# A nanobody against bacterial Cu-Zn superoxide dismutase

The target was a bacterial copper-zinc superoxide dismutase, an enzyme that converts superoxide into oxygen and hydrogen peroxide. The site combined a patch of β-strands with the loops beside it.

Target sequence: MSRIGLAGAALLIVGCAGMTAPADNTAWAELRRADGQIVGTATFTQIGSALRVLLEVQGLPPGAKGVHVHAVGTCEGPAFTSAGAHFNPDGRQHGALNHPLGPHAGDLPNITVGADGRGRLESTTELMSLGSGPSSVFDADGSAIIVHAAPDDFRTDPTGNSGARIACGVIVRK

Starting nanobody: QVQLQESGGGLVQPGGSLRLSCAASGTLANLFAMGWYRQAPGKERELVASIVSDGLTKYAESVEGRFTISRDNVKNTLYLQMNSLKPEDTAMYYCRDIELGSWGQGTQVTVSS

Backbone model:
Amino acid sequence: MSRIGLAGAALLIVGCAGMTAPADNTAWAELRRADGQIVGTATFTQIGSALRVLLEVQGLPPGAKGVHVHAVGTCEGPAFTSAGAHFNPDGRQHGALNHPLGPHAGDLPNITVGADGRGRLESTTELMSLGSGPSSVFDADGSAIIVHAAPDDFRTDPTGNSGARIACGVIVRK
Amino acid sequence: QVQLQESGGGLVQPGGSLRLSCAASGTLANLFAMGWYRQAPGKERELVASIVSDGLTKYAESVEGRFTISRDNVKNTLYLQMNSLKPEDTAMYYCRDIELGSWGQGTQVTVSS
């Protein structure tokens, strides 16, 4: 019996390749609906002063959907109100188009979910970080990433009219 | 890291048109929110127009109806079509990545007879 076969084919050796990034430079969230079904993965990669966010979802209704980092790292269903408001260390209003009062540091682009229930969002920001200090998603309360039922309008405080929270994942270090 | 390069400025008579371009490059090219700002002599830099990746826009009141912001997400290029130009539009125009805070070098627009 070979240990190579045990380590192998189905085990996603690919996952080991993803572990070459320094531990402090990456974070992760597994997103679930209120019924506990896994519907996505978010990956956070610190690149200098910028944070790259990659969100991939499946099993969600089609359409554009608001996505935000929320201020508390707790995902208690069914409404996910435990995650608190959008992550907002600078005390700003909602919305990337809400000049000069916005955005929240946690405001992200919408994710477009296709007819097959899948979607992908990649975005980069300097308003959040994995390090220390007020922009860090790893404050005392932690942070969560949430997908909303409706699109963010990028203007309307406090939520961009993005509607109910339909998926939530606690952001953790890898 | 994003590098921004503006072009398209120049001298134009009142009522004329110009089209500004801003090419974005670098390892972080998937940009969410972009904007055009301007700074007239002796004034603070002000927002002219902004656009997010899904095409929603915001305009300063002073330019609404005359200027059009647009973007090409494949080319990572931001545009500002400026019509019905007035002497008050004379300024250095800057492209900005709002989320990263990056600025371009600016392109001068001068509207005079």

Residues are numbered sequentially along each chain, not by an antibody scheme. All structures and binding outcomes here came from prediction, and nothing was measured in an assay.

At the start, the binder's CDR1 reached across both strands and loops, CDR2 lay near target Leu97, His99 and Phe154, and CDR3 ran along target residues 125 to 127. Each mutant was built on, and compared with, the best design so far, called the reference.

## Around the target's Phe154

Judged by the prediction, the F32V mutant's affinity was far lower than that of the reference, which was still the starting design. Binder Phe32, in CDR1, had rested against target Ala96, Leu108, Pro109 and Phe154, a nonpolar patch well suited to an aromatic ring. The mutant could not be placed reliably, so its contacts were unknown. Valine is hydrophobic too, but was probably too short to span the patch.

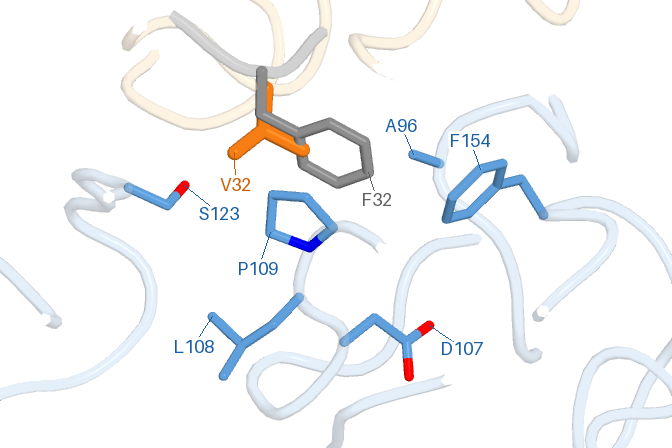
F32V overlaid on the reference's pose near target Ala96, Leu108, Pro109 and Phe154, with the old side chain gray, the new one orange and target residues blue. These views use one predicted model apiece and draw its polar contacts as dashes; some don't hold up in repeat predictions, and the text doesn't count them.

F32Y/T57I was predicted to be very harmful to binding. Again no dependable binding geometry emerged. Tyrosine kept the ring at binder position 32 but added a hydroxyl, which may have been hard to accommodate among nonpolar neighbours. Binder Thr57, in CDR2, had hydrogen-bonded to target Arg155 through its backbone. This mutant alone could not divide the blame between the replacements.

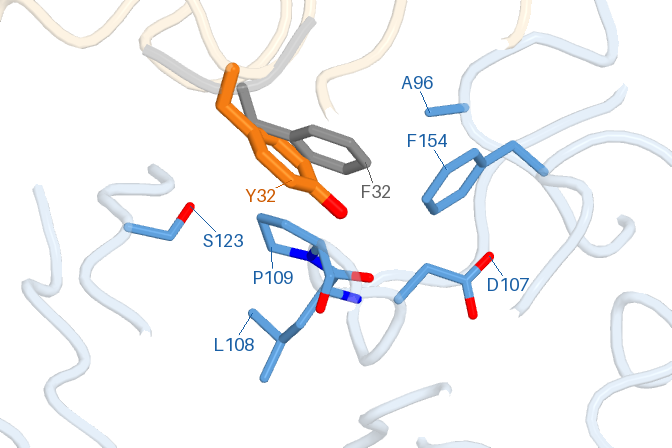
F32Y overlaid on the reference's pose, with target Ala96, Leu108, Pro109 and Phe154.

Given D54L, the mutant was expected to fall far short of the reference. Binder Asp54, in CDR2, had hydrogen-bonded to target Asn110 and touched Phe154. A leucine side chain cannot make such a bond, which may explain the loss, although the mutant's position was too uncertain to tell.

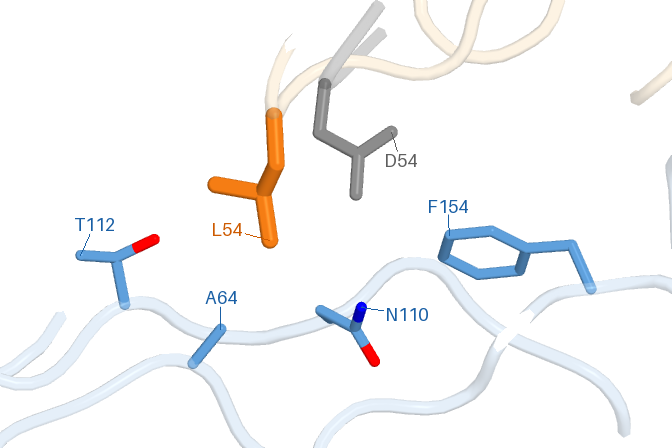
D54L beside target Asn110 and Phe154.

## The CDR3 edge and the central loops

With G101M, the binder was expected to bind more tightly. Binder Gly101, in CDR3, had made no lasting contact, whereas methionine lay against target Glu126 and hydrogen-bonded to it through the backbone. The new side chain added contact surface, and replacing a flexible glycine may also have steadied the loop. Although binder Leu28 lost its contact with target Thr124, this mutant became the reference.

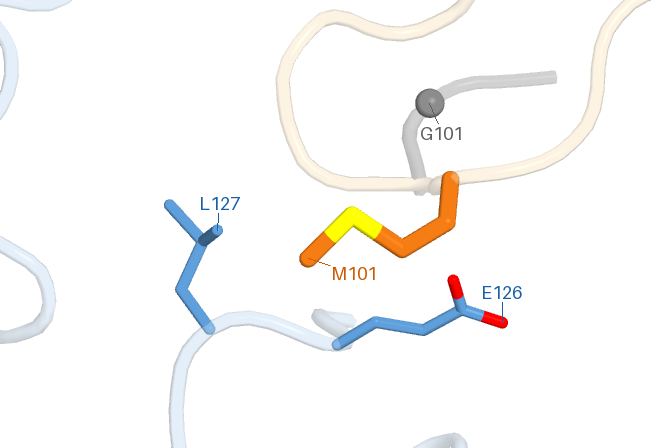
G101M beside target Glu126 and Leu127.

The S50Y/V52I mutant's computed affinity was far below the reference's. In CDR2, binder Ser50 had only grazed target Leu97 in this reference, while Val52 sat against target Leu97 and Phe154. Both replacements added bulk, so crowding was a plausible cause, but there was no trustworthy model of the complex to confirm it.

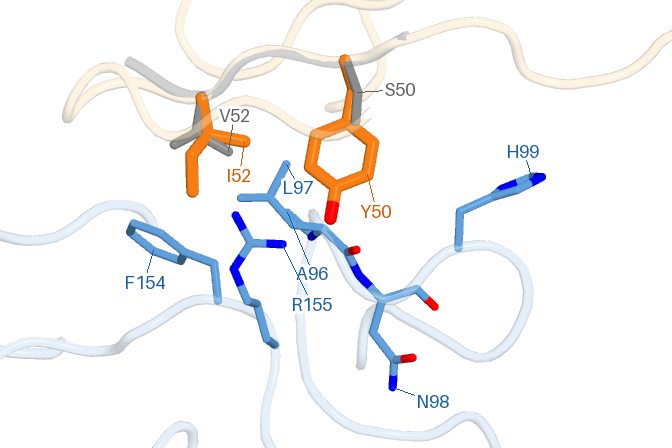
S50Y/V52I overlaid on the reference's pose, with target Leu97, His99 and Phe154.

For predicted binding, F32D/I98L was severely harmful. Aspartate put a charge where binder Phe32 had covered the nonpolar patch, and burying an unpartnered charge is usually costly. Binder Ile98, in CDR3, had only brushed target Ala96 and Pro103. The aspartate was the likelier culprit, though the pair was not separated and the mutant's placement was unresolved.

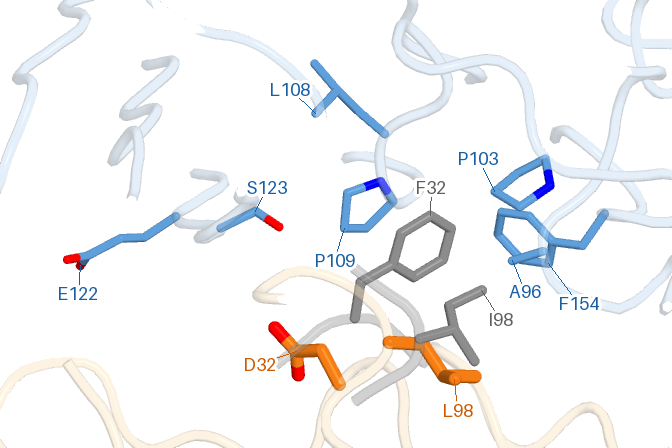
F32D/I98L overlaid on the reference's pose, with target Ala96, Pro103, Leu108, Pro109 and Phe154.

Given A29S/F32L, the mutant was expected to bind far more weakly than the reference. Binder Ala29 had made only glancing contact with target Glu122, while Phe32 had occupied its usual patch. No reliable arrangement was found for the mutant. Serine's part was unknown, but the results at position 32 together suggested that the patch needed phenylalanine's flat, wholly nonpolar ring.

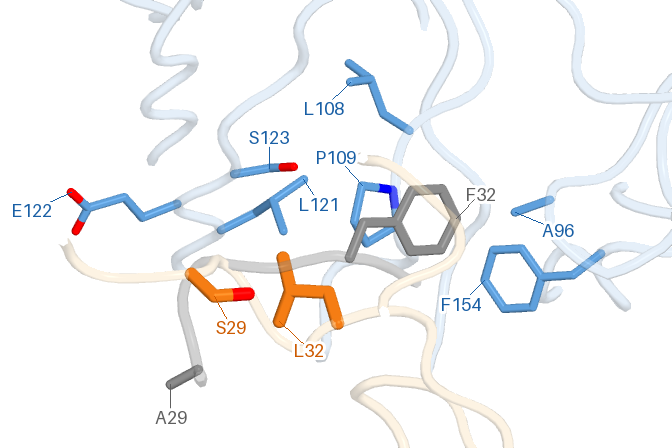
A29S/F32L near target Ala96, Leu108, Pro109, Glu122 and Phe154.

## The target's 122–127 stretch and the rim

With N30M/E99Y, tighter binding was predicted. Binder Glu99, in CDR3, had touched target Thr125 and Leu127, with a hydrogen bond to Thr125 and a backbone pairing with Glu126. Tyrosine gave up the Thr125 bond but kept the rest, reached target Ala96, Pro103 and Asp107, and hydrogen-bonded to the Asp107 backbone. It thus offered both a broad ring and a polar tip, and removed a negative charge near acidic residues.

In CDR1, binder Asn30 had touched target Glu122 and paired its backbone with Thr124. Methionine only skimmed that strand, although binder Ala29 gained contact with Glu122. The contacts pointed to tyrosine as the main contributor, without proving it. Both replacements were carried forward.

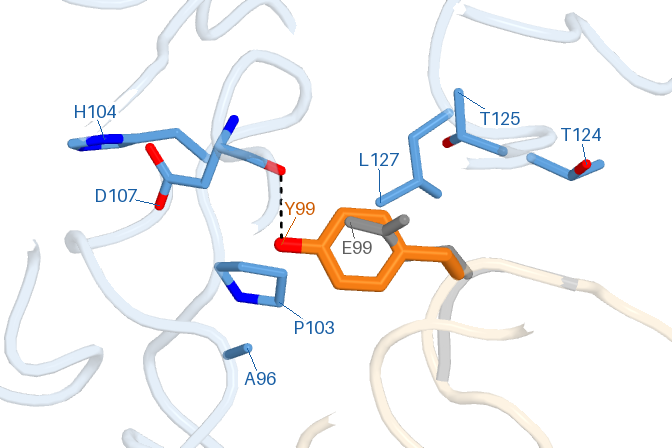
E99Y among target Ala96, Pro103, Asp107, Thr125 and Leu127.

The M30H/L100Y mutant's modelled affinity was about the same as the reference's. Histidine restored close contact with target Glu122 and backbone bonding to Thr124. In CDR3, binder Leu100 had lain against target Thr125 and Glu126, while tyrosine touched Ala50, Thr124 and Glu126 and hydrogen-bonded to Thr124. Binder Ala29 and Ile98 lost contacts with target Glu122 and Pro103, respectively, perhaps offsetting the gains. The reference stayed.

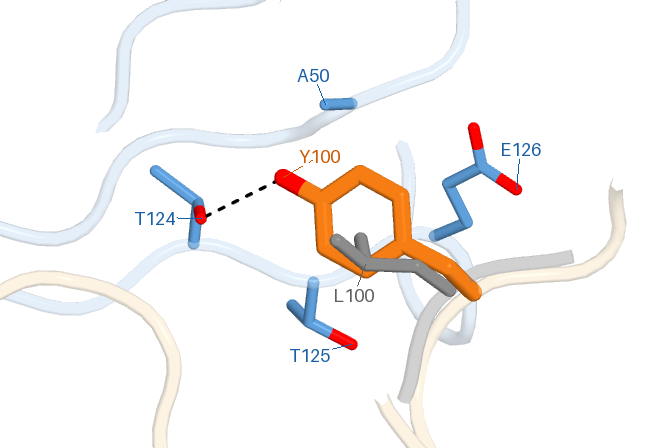
L100Y with target Ala50, Thr124, Thr125 and Glu126.

T27D was predicted to be essentially inconsequential for binding. Binder Thr27, in CDR1, had only grazed target Thr124, and aspartate found no steady partner, so the charge probably remained in solvent. Binder Met30 gained contact with target Glu122, while Ala29 and Ile98 lost the same contacts as in the previous mutant. The replacement was not kept.

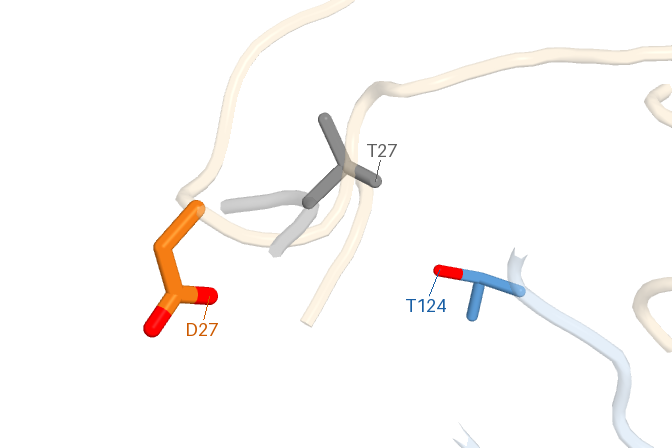
T27D near target Thr124.

Given T57I, the mutant was expected to roughly equal the reference. Binder position 57 made the same backbone hydrogen bond to target Arg155 with either residue, so the side chain seemed to matter little. Threonine was retained. Although the reference had since changed, this result pointed to F32Y as the damaging half of F32Y/T57I.

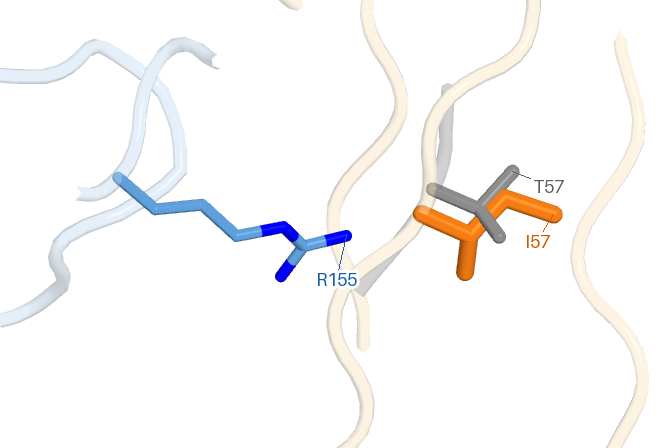
T57I beside target Arg155.

With M30N/L100K, the binder was expected to bind about as tightly as before. Asparagine made no steady contact where methionine had skimmed the target strand, and binder Ala29 left target Glu122. Lysine kept Leu100's contact with target Glu126 but not Thr125, and the opposite charges brought no evident gain. The reference was unchanged. Tolerance of asparagine's return further suggested that Tyr99 had driven the earlier improvement.

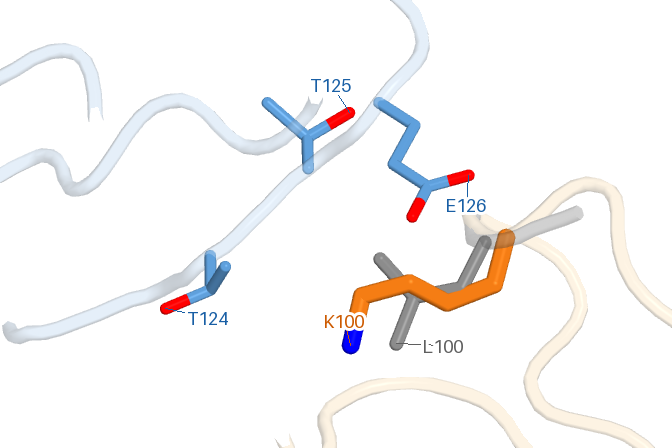
L100K with target Thr124, Thr125 and Glu126.

## The strand face and the loop bearing His99

The M30L/K58Y mutant's predicted affinity was higher than the reference's. Unlike the loosely placed methionine, binder Leu30 settled against target Arg52, Glu122 and Ser123 and paired its backbone with Thr124. A compact hydrophobic side chain can rest on the carbon-rich stems of such charged residues. Binder Leu28 also gained a backbone bond to target Thr124, while Ala29 lost contact with Glu122.

In CDR2, binder Lys58 had touched target Leu97 and hydrogen-bonded to the His99 backbone. Tyrosine instead lay against His99, which also gained a hydrogen bond from binder Ser50 and contact with binder Ile98. Credit could not be split between the replacements, and both entered the new reference.

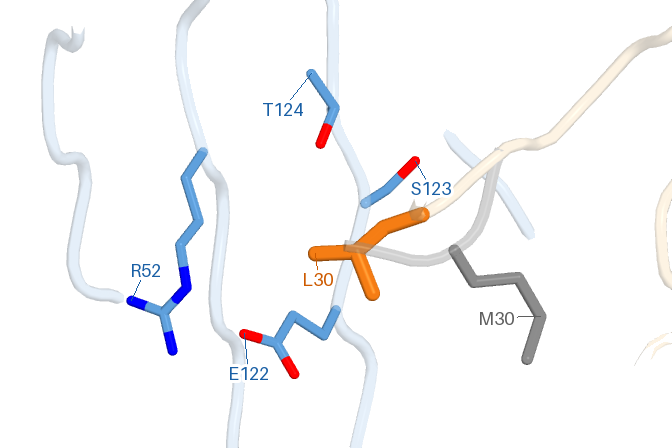
M30L with target Arg52, Glu122, Ser123 and Thr124.

Y58N was computed to be harmful to binding. Asparagine touched target Leu97 rather than His99, suggesting that tyrosine's ring had been a useful partner for the histidine. Farther away, binder Leu28 exchanged its contact with target Ile47 and its backbone bond to Thr124 for simple contact with Thr124, and Leu30 lost target Ser123. Tyrosine was kept, having outperformed asparagine, though it was never compared alone with lysine.

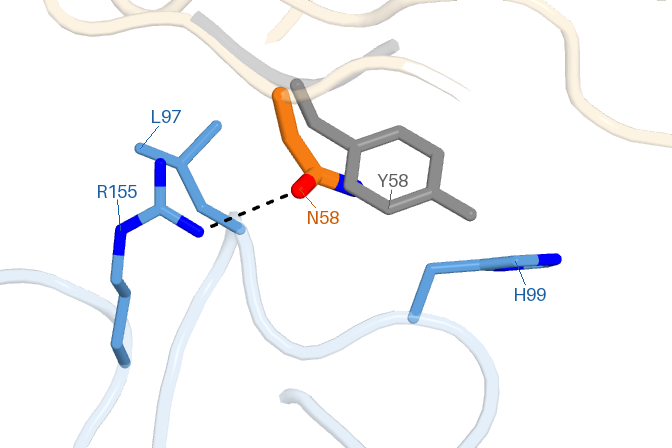
Y58N near target Leu97, His99 and Arg155.

Given L30G/Y99L, the mutant was expected to fall short of the reference. Glycine at binder position 30 lost target Arg52 and the backbone pairing with Thr124, and only brushed the strand. Leucine at position 99 kept target Thr125, Leu127 and the Glu126 pairing, but no longer reached Ala96, Pro103 or Asp107. Binder Leu28 also lost target Ile47 and its bond to Thr124. Either shortened side chain could have been responsible, and neither was adopted.

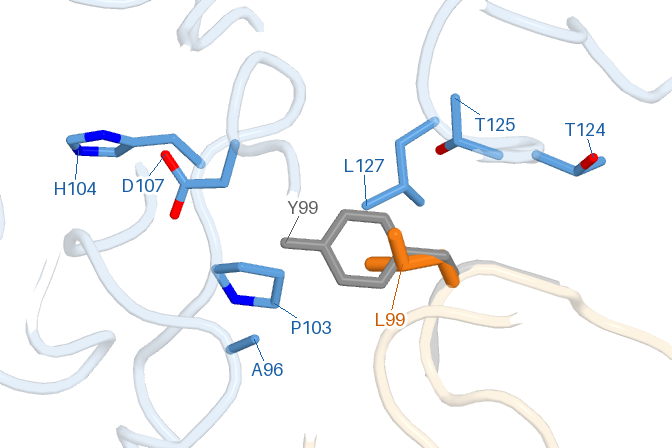
Y99L among target Ala96, Pro103, Asp107, Thr125 and Leu127.

## What this target wants

The best design was the M30L/K58Y mutant, which differed from the start by N30L/K58Y/E99Y/G101M. It was predicted to bind far better than the starting nanobody, with a confidently modelled interface.

Final nanobody: QVQLQESGGGLVQPGGSLRLSCAASGTLALLFAMGWYRQAPGKERELVASIVSDGLTYYAESVEGRFTISRDNVKNTLYLQMNSLKPEDTAMYYCRDIYLMSWGQGTQVTVSS

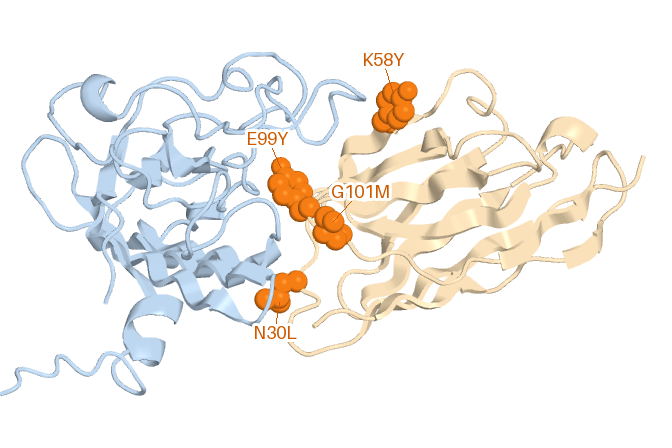
The final complex, with the target pale blue, the binder pale orange and side chains that differ from the start as orange spheres.

The predictions favored phenylalanine at binder position 32, covering target Ala96, Leu108, Pro109 and Phe154. They also favored backbone hydrogen bonds to target Thr124 and Glu126, with leucine at binder position 30 and methionine rather than glycine at 101. Tyrosine suited position 99, where it bridged to the target's Asp107 backbone, and position 58, against target His99, although the evidence for positions 30 and 99 came only from paired replacements.

Binder positions 27 and 57, and apparently 100, tolerated the alternatives tried. The predictions argued against replacing Phe32, enlarging Ser50 and Val52 together, or shrinking Tyr58 or the Leu30 and Tyr99 pair. They also disfavored leucine in place of Asp54, even though that aspartate made no steady target contact in the final model.